# Editing a minibinder against a Streptomycetaceae protein kinase domain-containing protein

The target is a protein kinase domain-containing protein from Streptomycetaceae.

Target sequence, possibly a single domain of the protein: MNGISFMASFIARGRLHGVGIGSSIGEVDEALKADFIEVIDEEYGTLRRDYGFVELYFSGGPGEWVMTSGMIELHRLAADDHGMAAEWRRDTGVEFPEYCSWSELKGELSRTPGVPELDLRPQGGYLEYRAPETKVSVLVVDSEEGRDDCPGRGDVWSLSLG

Starting binder sequence: MKRGEKLTKEQKKEIKKLMEELLKEEGIIVIPSRMNEETGEPEDVRVLHIIDAEGSLSQKAFESVEEAIEFLKSLL

All structures and outcomes described here are computed predictions, and none has been confirmed by experiment.

## Leu23→Phe and Ile29→Ala

Introducing Leu23→Phe and Ile29→Ala into the starting binder, which serves as the current lead, lowers its predicted affinity. In the binder's first helix, Leu23 rests against target Tyr44, whereas phenylalanine meets target Asp41 instead. In the first strand, alanine gives up the contact of Ile29 with target Thr46, and binder Ile31 also leaves target Met71. Lost packing plausibly explains the decline, though either edit could be responsible.

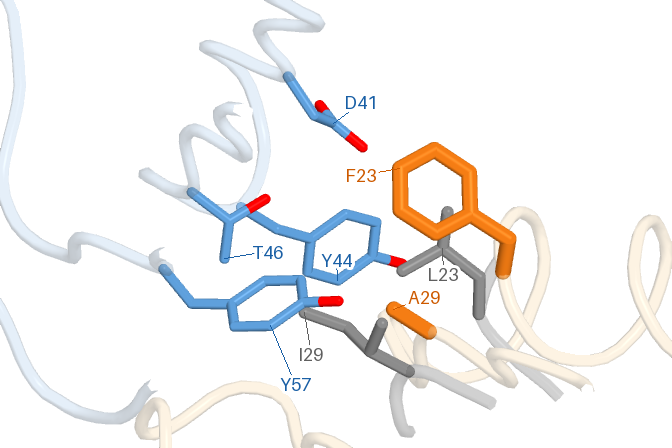
Leu23→Phe and Ile29→Ala, with old side chains in gray, new ones in orange, and target Asp41, Tyr44, Thr46 and Tyr57 in blue. Throughout, dashed lines are the polar contacts of just the one model drawn; only those that persist from model to model count as bonds in the text.

## Lys24→Glu and Leu57→Arg

The mutant carrying Lys24→Glu and Leu57→Arg shows essentially unchanged predicted binding. Helix position 24 hydrogen-bonds to target Tyr44 through its backbone, which glutamate can do too. In the third strand, Arg57 stays against target Ser69 and adds hydrogen bonds to Ser160 and the backbone of Leu161 and Gly162. Repulsion from nearby target Arg130 may cancel that gain, and neither edit is kept.

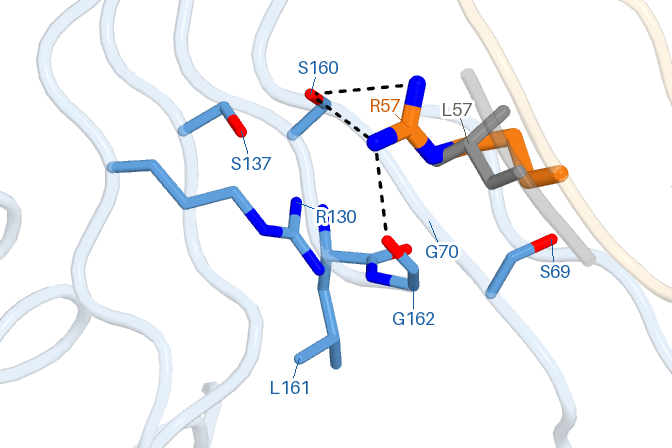
Leu57→Arg beside target Ser69, Arg130, Ser160, Leu161 and Gly162.

## Arg3→Ala and Asp44→Glu

The pairing of Arg3→Ala with Asp44→Glu is worth a look, because it impairs modelled binding. Both edits lie in loops. Alanine abandons the contact of Arg3 with target Glu145, and Glu44 loses the marginal contact of Asp44 with target Trp157. Binder His49 also loses its hydrogen bond to target Glu73, suggesting a disturbance that spreads beyond the edited sites.

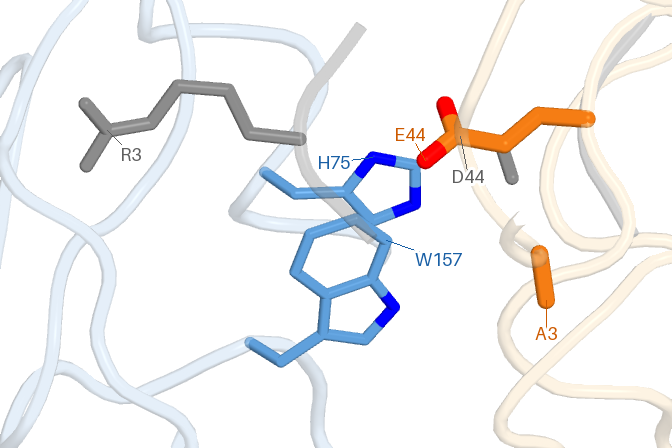
Arg3→Ala and Asp44→Glu with target His75 and Trp157, the old binder superimposed on the new pose.

## Ile51→Leu and Ala61→Arg

Between the current lead and the mutant with Ile51→Leu and Ala61→Arg, the better predicted binder is the lead, by a wide margin. There, second-strand Ile51 lies against target Tyr57, and third-strand Ala61 fits against target Gln123, Gly124 and Tyr126. The mutant cannot be placed reliably, so its contacts are unknown. A long, charged arginine may suit that site poorly, or leucine's different branching may spoil the fit on the tyrosine ring.

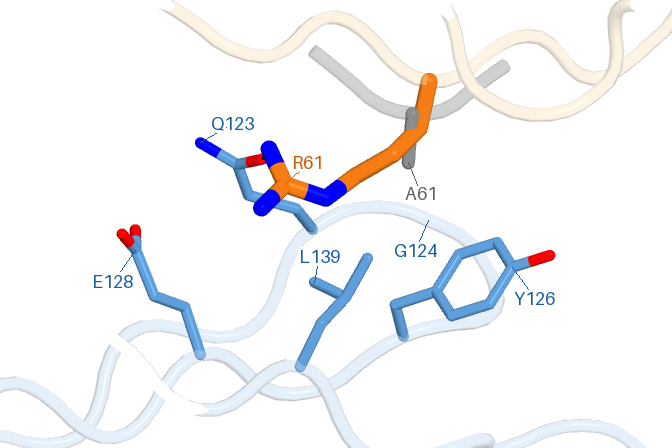
Ala61→Arg with target Gln123, Gly124, Tyr126, Glu128 and Leu139.

## Arg34→Met and His49→Gly

Introducing Arg34→Met and His49→Gly leaves predicted affinity about the same. Loop residue Arg34 leans on target Arg76, which methionine only grazes. Glycine in the second strand removes the packing of His49 against target Met71 and its hydrogen bond to Glu73, and the helix loses its bond to target Tyr44. Binder Gln59 may compensate by reaching target Met71 and hydrogen-bonding to Ser158. The lead is unchanged.

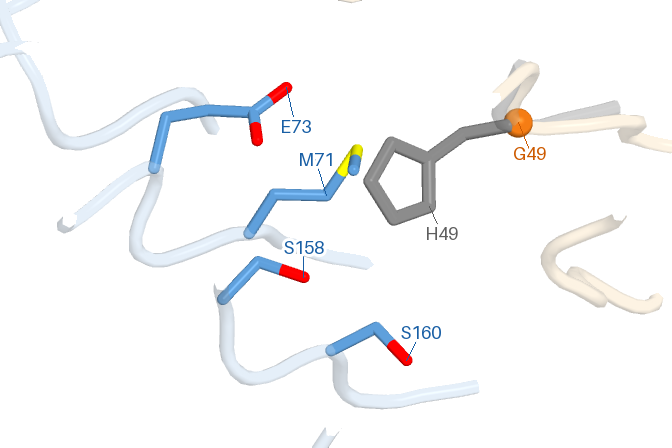
His49→Gly facing target Met71, Glu73, Ser158 and Ser160.

## Gln59→Arg and Glu63→Ala

The mutant with Gln59→Arg and Glu63→Ala shows poorer computed binding. Third-strand Gln59 contacts target Leu139 and hydrogen-bonds to Gln123 and Ser160. Arginine retains only the Ser160 bond, adding a salt bridge with target Glu128 and a contact with Ser137 while approaching the positive Arg130. Loop residue 63 loosens from target Gly124, and binder His49 loses its bond to target Glu73. The new salt bridge apparently cannot repay these costs.

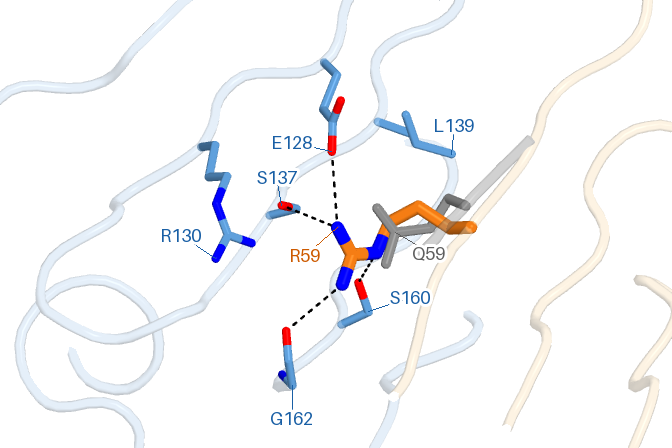
Gln59→Arg among target Glu128, Arg130, Ser137, Leu139 and Ser160.

## Arg3→Asp and Ser33→Ala

Combining Arg3→Asp with Ser33→Ala deserves attention, because it hardly moves predicted binding. Aspartate sits near the like charges of target Glu145 and Asp148, yet preserves the packing against Glu145 and adds a backbone hydrogen bond to it. In another loop, Ala33 loses the backbone bond from Ser33 to target Arg76. A positive charge at binder position 3 thus seems dispensable here. Neither edit is carried forward.

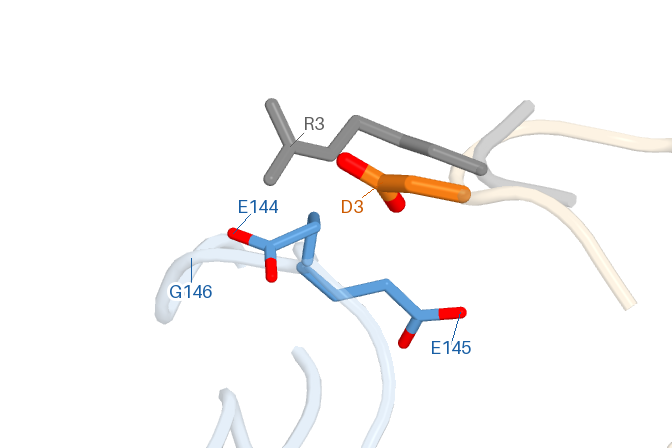
Arg3→Asp next to target Glu144, Glu145 and Gly146.

## Gly27→Ala and Leu57→Val

Of the current lead and the mutant bearing Gly27→Ala and Leu57→Val, the lead is expected to bind better. Valine keeps leucine's contacts with target Ser69 and Gly162 and adds Ser160 and Leu161. However, loop residue 27 no longer brushes target Tyr44, binder Lys24 loses its backbone bond to that tyrosine, and binder Lys60 nears target Arg121. These changes may outweigh the added packing.

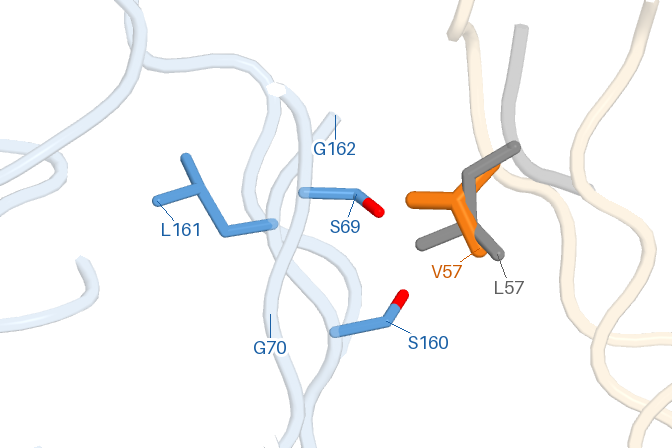
Leu57→Val with target Ser69, Gly70, Ser160, Leu161 and Gly162.

## Leu23→Lys and Leu57→Val

Introducing Leu23→Lys and Leu57→Val lowers the binder's modelled affinity. Lysine preserves the contact with target Tyr44 and gains a salt bridge to Asp41, while valine touches target Ser69 and Gly162 as leucine does. The contacts do not explain the loss. Both mutants containing Val57 fare worse, as do both that replace Leu23, but none isolates a single edit.

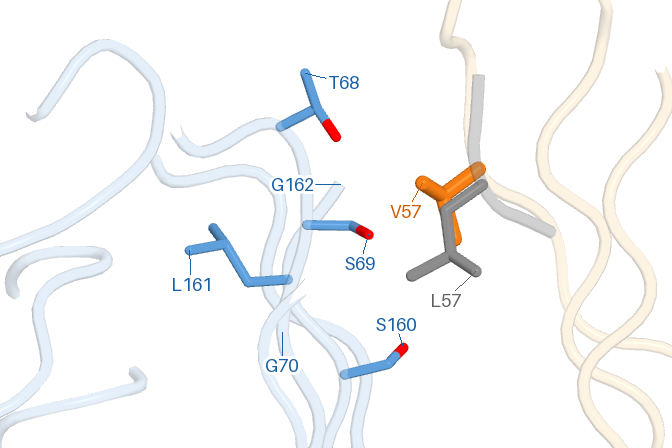
Leu57→Val alongside target Thr68, Ser69, Ser160 and Gly162.

## Asp44→Ser and Gln59→Ser

The mutant with Asp44→Ser and Gln59→Ser shows much the same predicted binding. Ser44 loses a faint contact with target Trp157. Ser59 keeps the backbone bond to target Gln123 but no longer reaches Leu139 or Ser160. Binder Arg3 perhaps offsets this, forming a salt bridge with target Glu145 and engaging Cys150 and the Pro151 backbone. The starting design remains the lead.

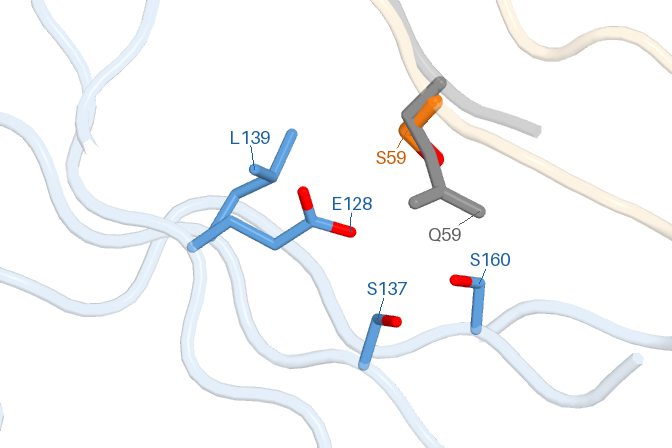
Gln59→Ser opposite target Glu128, Ser137, Leu139 and Ser160.

## Pro32→Asn and Phe62→Trp

Pro32→Asn with Phe62→Trp merits a look, because the pair weakens computed binding. Both loop positions are peripheral: Pro32 skims target Glu73 and Arg76, asparagine finds no lasting partner, and either aromatic residue only brushes target Gly124. The contacts offer little explanation, especially as hydrogen bonds appear elsewhere. The cost may lie within the binder, in lost proline rigidity or added tryptophan bulk.

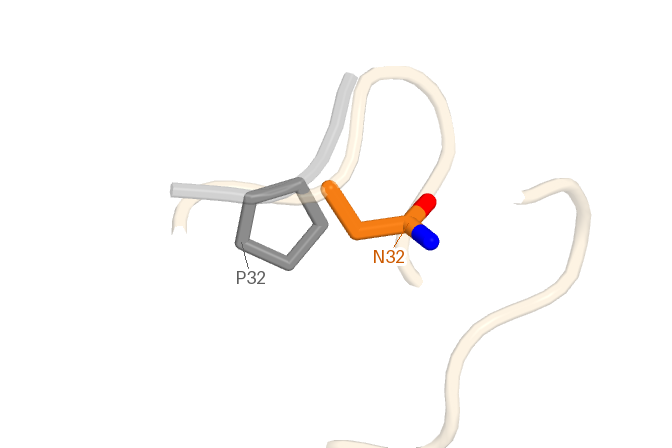
Pro32→Asn, with no target residue near enough to be drawn.

## Arg3→Lys and Ala61→Met

Between the current lead and the mutant with Arg3→Lys and Ala61→Met, the better predicted binder is the mutant. Lysine stays against target Glu145, adds Cys150 and hydrogen-bonds to the Gly146 backbone. Methionine retains alanine's packing partners and extends to target Leu139, although its backbone bond to Gln123 lapses. Binder Glu54 and Gly55 also gain backbone bonds to target Ser59 and Ser69, respectively. A flexible, nonpolar side chain probably suits the surface around target Tyr126 and Leu139, but the credit belongs to the pair. This mutant becomes the current lead.

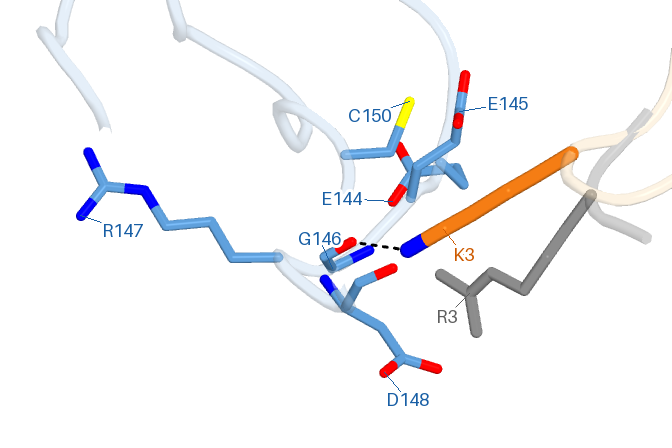
Arg3→Lys beside target Glu145, Gly146, Asp148 and Cys150.

## Ser33→Pro and His49→Asn

Introducing Ser33→Pro and His49→Asn into the current lead raises its predicted affinity. Ser33 only skims target His75 and Trp157 in this background, whereas proline settles against the tryptophan. Asparagine preserves histidine's contact with target Met71 and its hydrogen bond to Glu73. Proline rings pack well on aromatic faces and stiffen loops, which offers a plausible reason, though asparagine may contribute too. Both edits are kept.

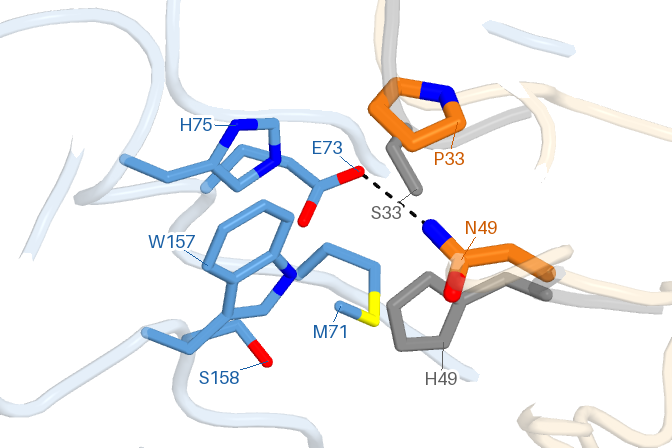
His49→Asn and Ser33→Pro with target Met71, Glu73, His75 and Trp157.

## Asp44→Gln and Arg46→Ser

The mutant carrying Asp44→Gln and Arg46→Ser shows better modelled binding. Loop residue 46 exchanges a salt bridge with target Glu145 and packing against Trp157 for a hydrogen bond and close contact with Tyr126. Gln44 lightly touches target Cys150 and Trp157, where aspartate has no stable partner. Removing the bulky arginine may make room for the binder's N-terminus, since Lys2 now meets target Glu145 and Lys3 reaches target Val141 and Pro151. Both edits join the lead.

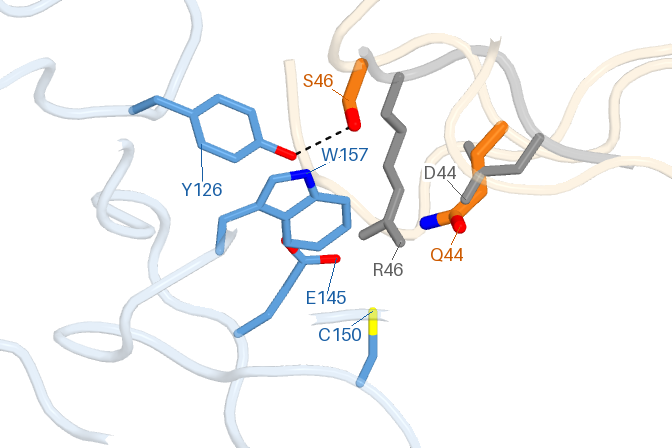
Arg46→Ser and Asp44→Gln near target Tyr126, Glu145, Cys150 and Trp157.

## Ile51→Lys and Gly55→Ser

The combination of Ile51→Lys and Gly55→Ser is worth examining, because it severely impairs predicted binding. Lysine still lies against target Tyr57, but brings a charge to a nonpolar contact. In the third strand, serine replaces glycine's backbone bonds to target Thr68 and Ser69 with a bond to Ser59. Distant contacts also disappear, including binder Val47 against target Trp157, which suggests that the whole binder sits less well.

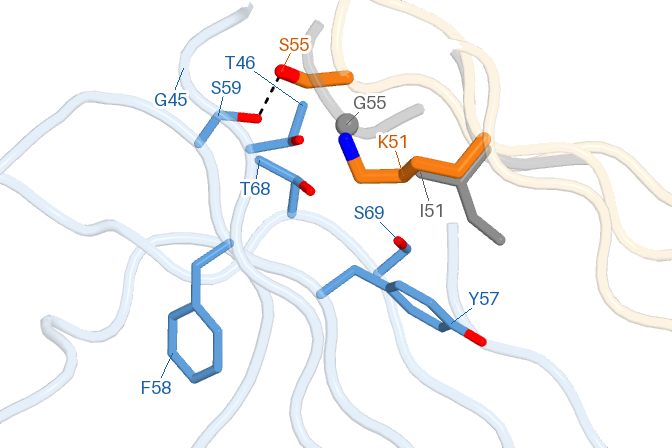
Gly55→Ser and Ile51→Lys with target Tyr57, Ser59, Thr68 and Ser69.

## Lys24→Ile and Ile31→Phe

Of the current lead and the mutant with Lys24→Ile and Ile31→Phe, the lead is predicted to bind far better. Its Lys24 bonds through the backbone to target Tyr44, and its first-strand Ile31 rests on target Arg48 and Tyr57. No trustworthy arrangement emerges for the mutant. Position 24 tolerates glutamate in an earlier mutant, so crowding by phenylalanine is a reasonable but unproven suspicion.

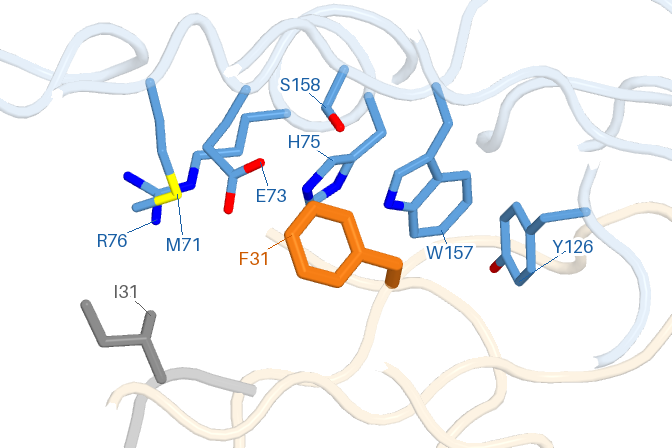
Ile31→Phe, with the mutant overlaid on the earlier design's pose, near target Met71, Glu73, Arg76 and Trp157.

## Lys2→Arg and Glu26→Lys

Introducing Lys2→Arg and Glu26→Lys sharply lowers computed affinity. In the N-terminal loop, Lys2 simply touches target Glu145, whereas arginine forms a salt bridge with it and reaches Val141, Gly146, Cys150 and Pro151. Binder Lys3, however, loses its contact with target Val141 and its bond to Pro151, so the neighbours may compete for one site. Helix residue 26 stays at the fringe of target Tyr44, while binder Glu25 loses its backbone bond there.

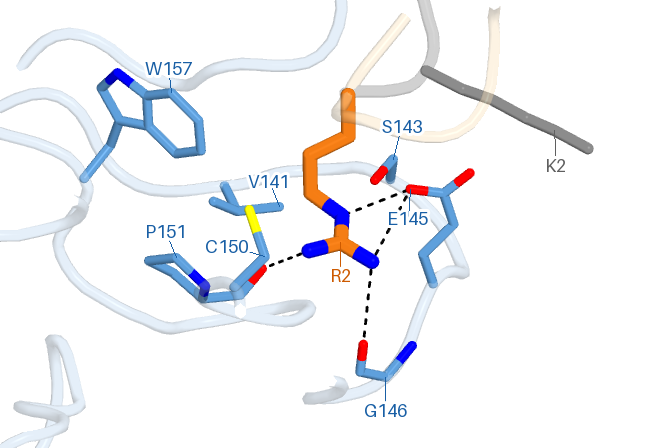
Lys2→Arg among target Val141, Glu145, Gly146, Cys150 and Pro151.

## Lys2→Phe and Glu54→Leu

The mutant with Lys2→Phe and Glu54→Leu shows poorer predicted binding. Phenylalanine retains little of lysine's contact with target Glu145, and loop residue 54 loses its backbone bond to target Ser59. Binder Met1 and Lys3 also lose their bonds to target Gly124 and Gly146, respectively, consistent with a loosened N-terminus. Neither edit is retained.

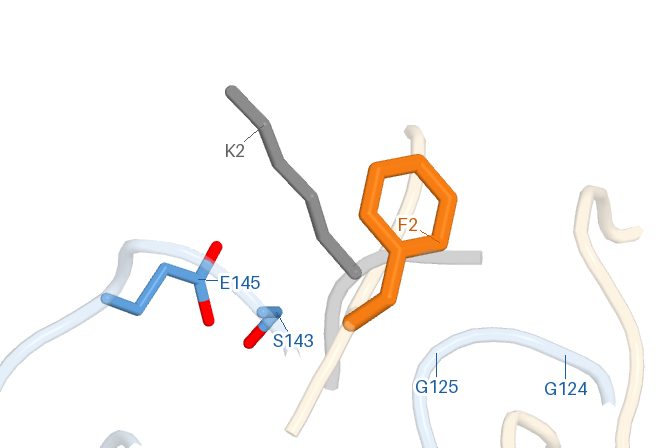
Lys2→Phe near target Gly124, Gly125, Ser143 and Glu145.

## The resulting design and what the target favors

The best design overall carries Arg3→Lys, Ser33→Pro, Asp44→Gln, Arg46→Ser, His49→Asn and Ala61→Met. It is predicted to bind far better than the starting binder, with a confidently modelled interface.

Final binder sequence: MKKGEKLTKEQKKEIKKLMEELLKEEGIIVIPPRMNEETGEPEQVSVLNIIDAEGSLSQKMFESVEEAIEFLKSLL

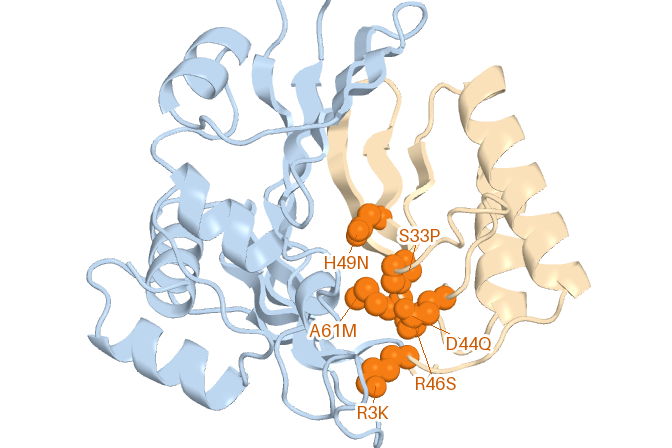
The whole final complex, with the target in pale blue, the binder in pale orange and side chains that differ from the start as orange spheres.

The predictions favor nonpolar side chains along the binder's strands: Ile31 and Ile51 on target Tyr57, Val47 and Met61 on target Tyr126 and Leu139, and Leu57 on target Ser69 and Met71. Neutral polar residues complement them, with binder Ser46, Asn49 and Gln59 hydrogen-bonding to target Tyr126, Glu73 and Ser160, respectively. In the loops, they favor Pro33 against target Trp157 and Lys3 along target Glu145, Cys150 and Pro151. Backbone bonds from the binder's helix to target Tyr44, and from its Glu54 and Gly55 to target Ser59, Thr68 and Ser69, complete the interface.

Because the edits come in pairs, warnings about individual binder positions are provisional. The predictions disfavor mutants that replace Lys2, Leu23 or Ile51, enlarge Ile31 or Gly55, shorten Leu57 to valine, or put arginine at 59 or 61. A new salt bridge is no assurance of better predicted binding, and this target appears to reward side chains that fit without displacing their neighbours.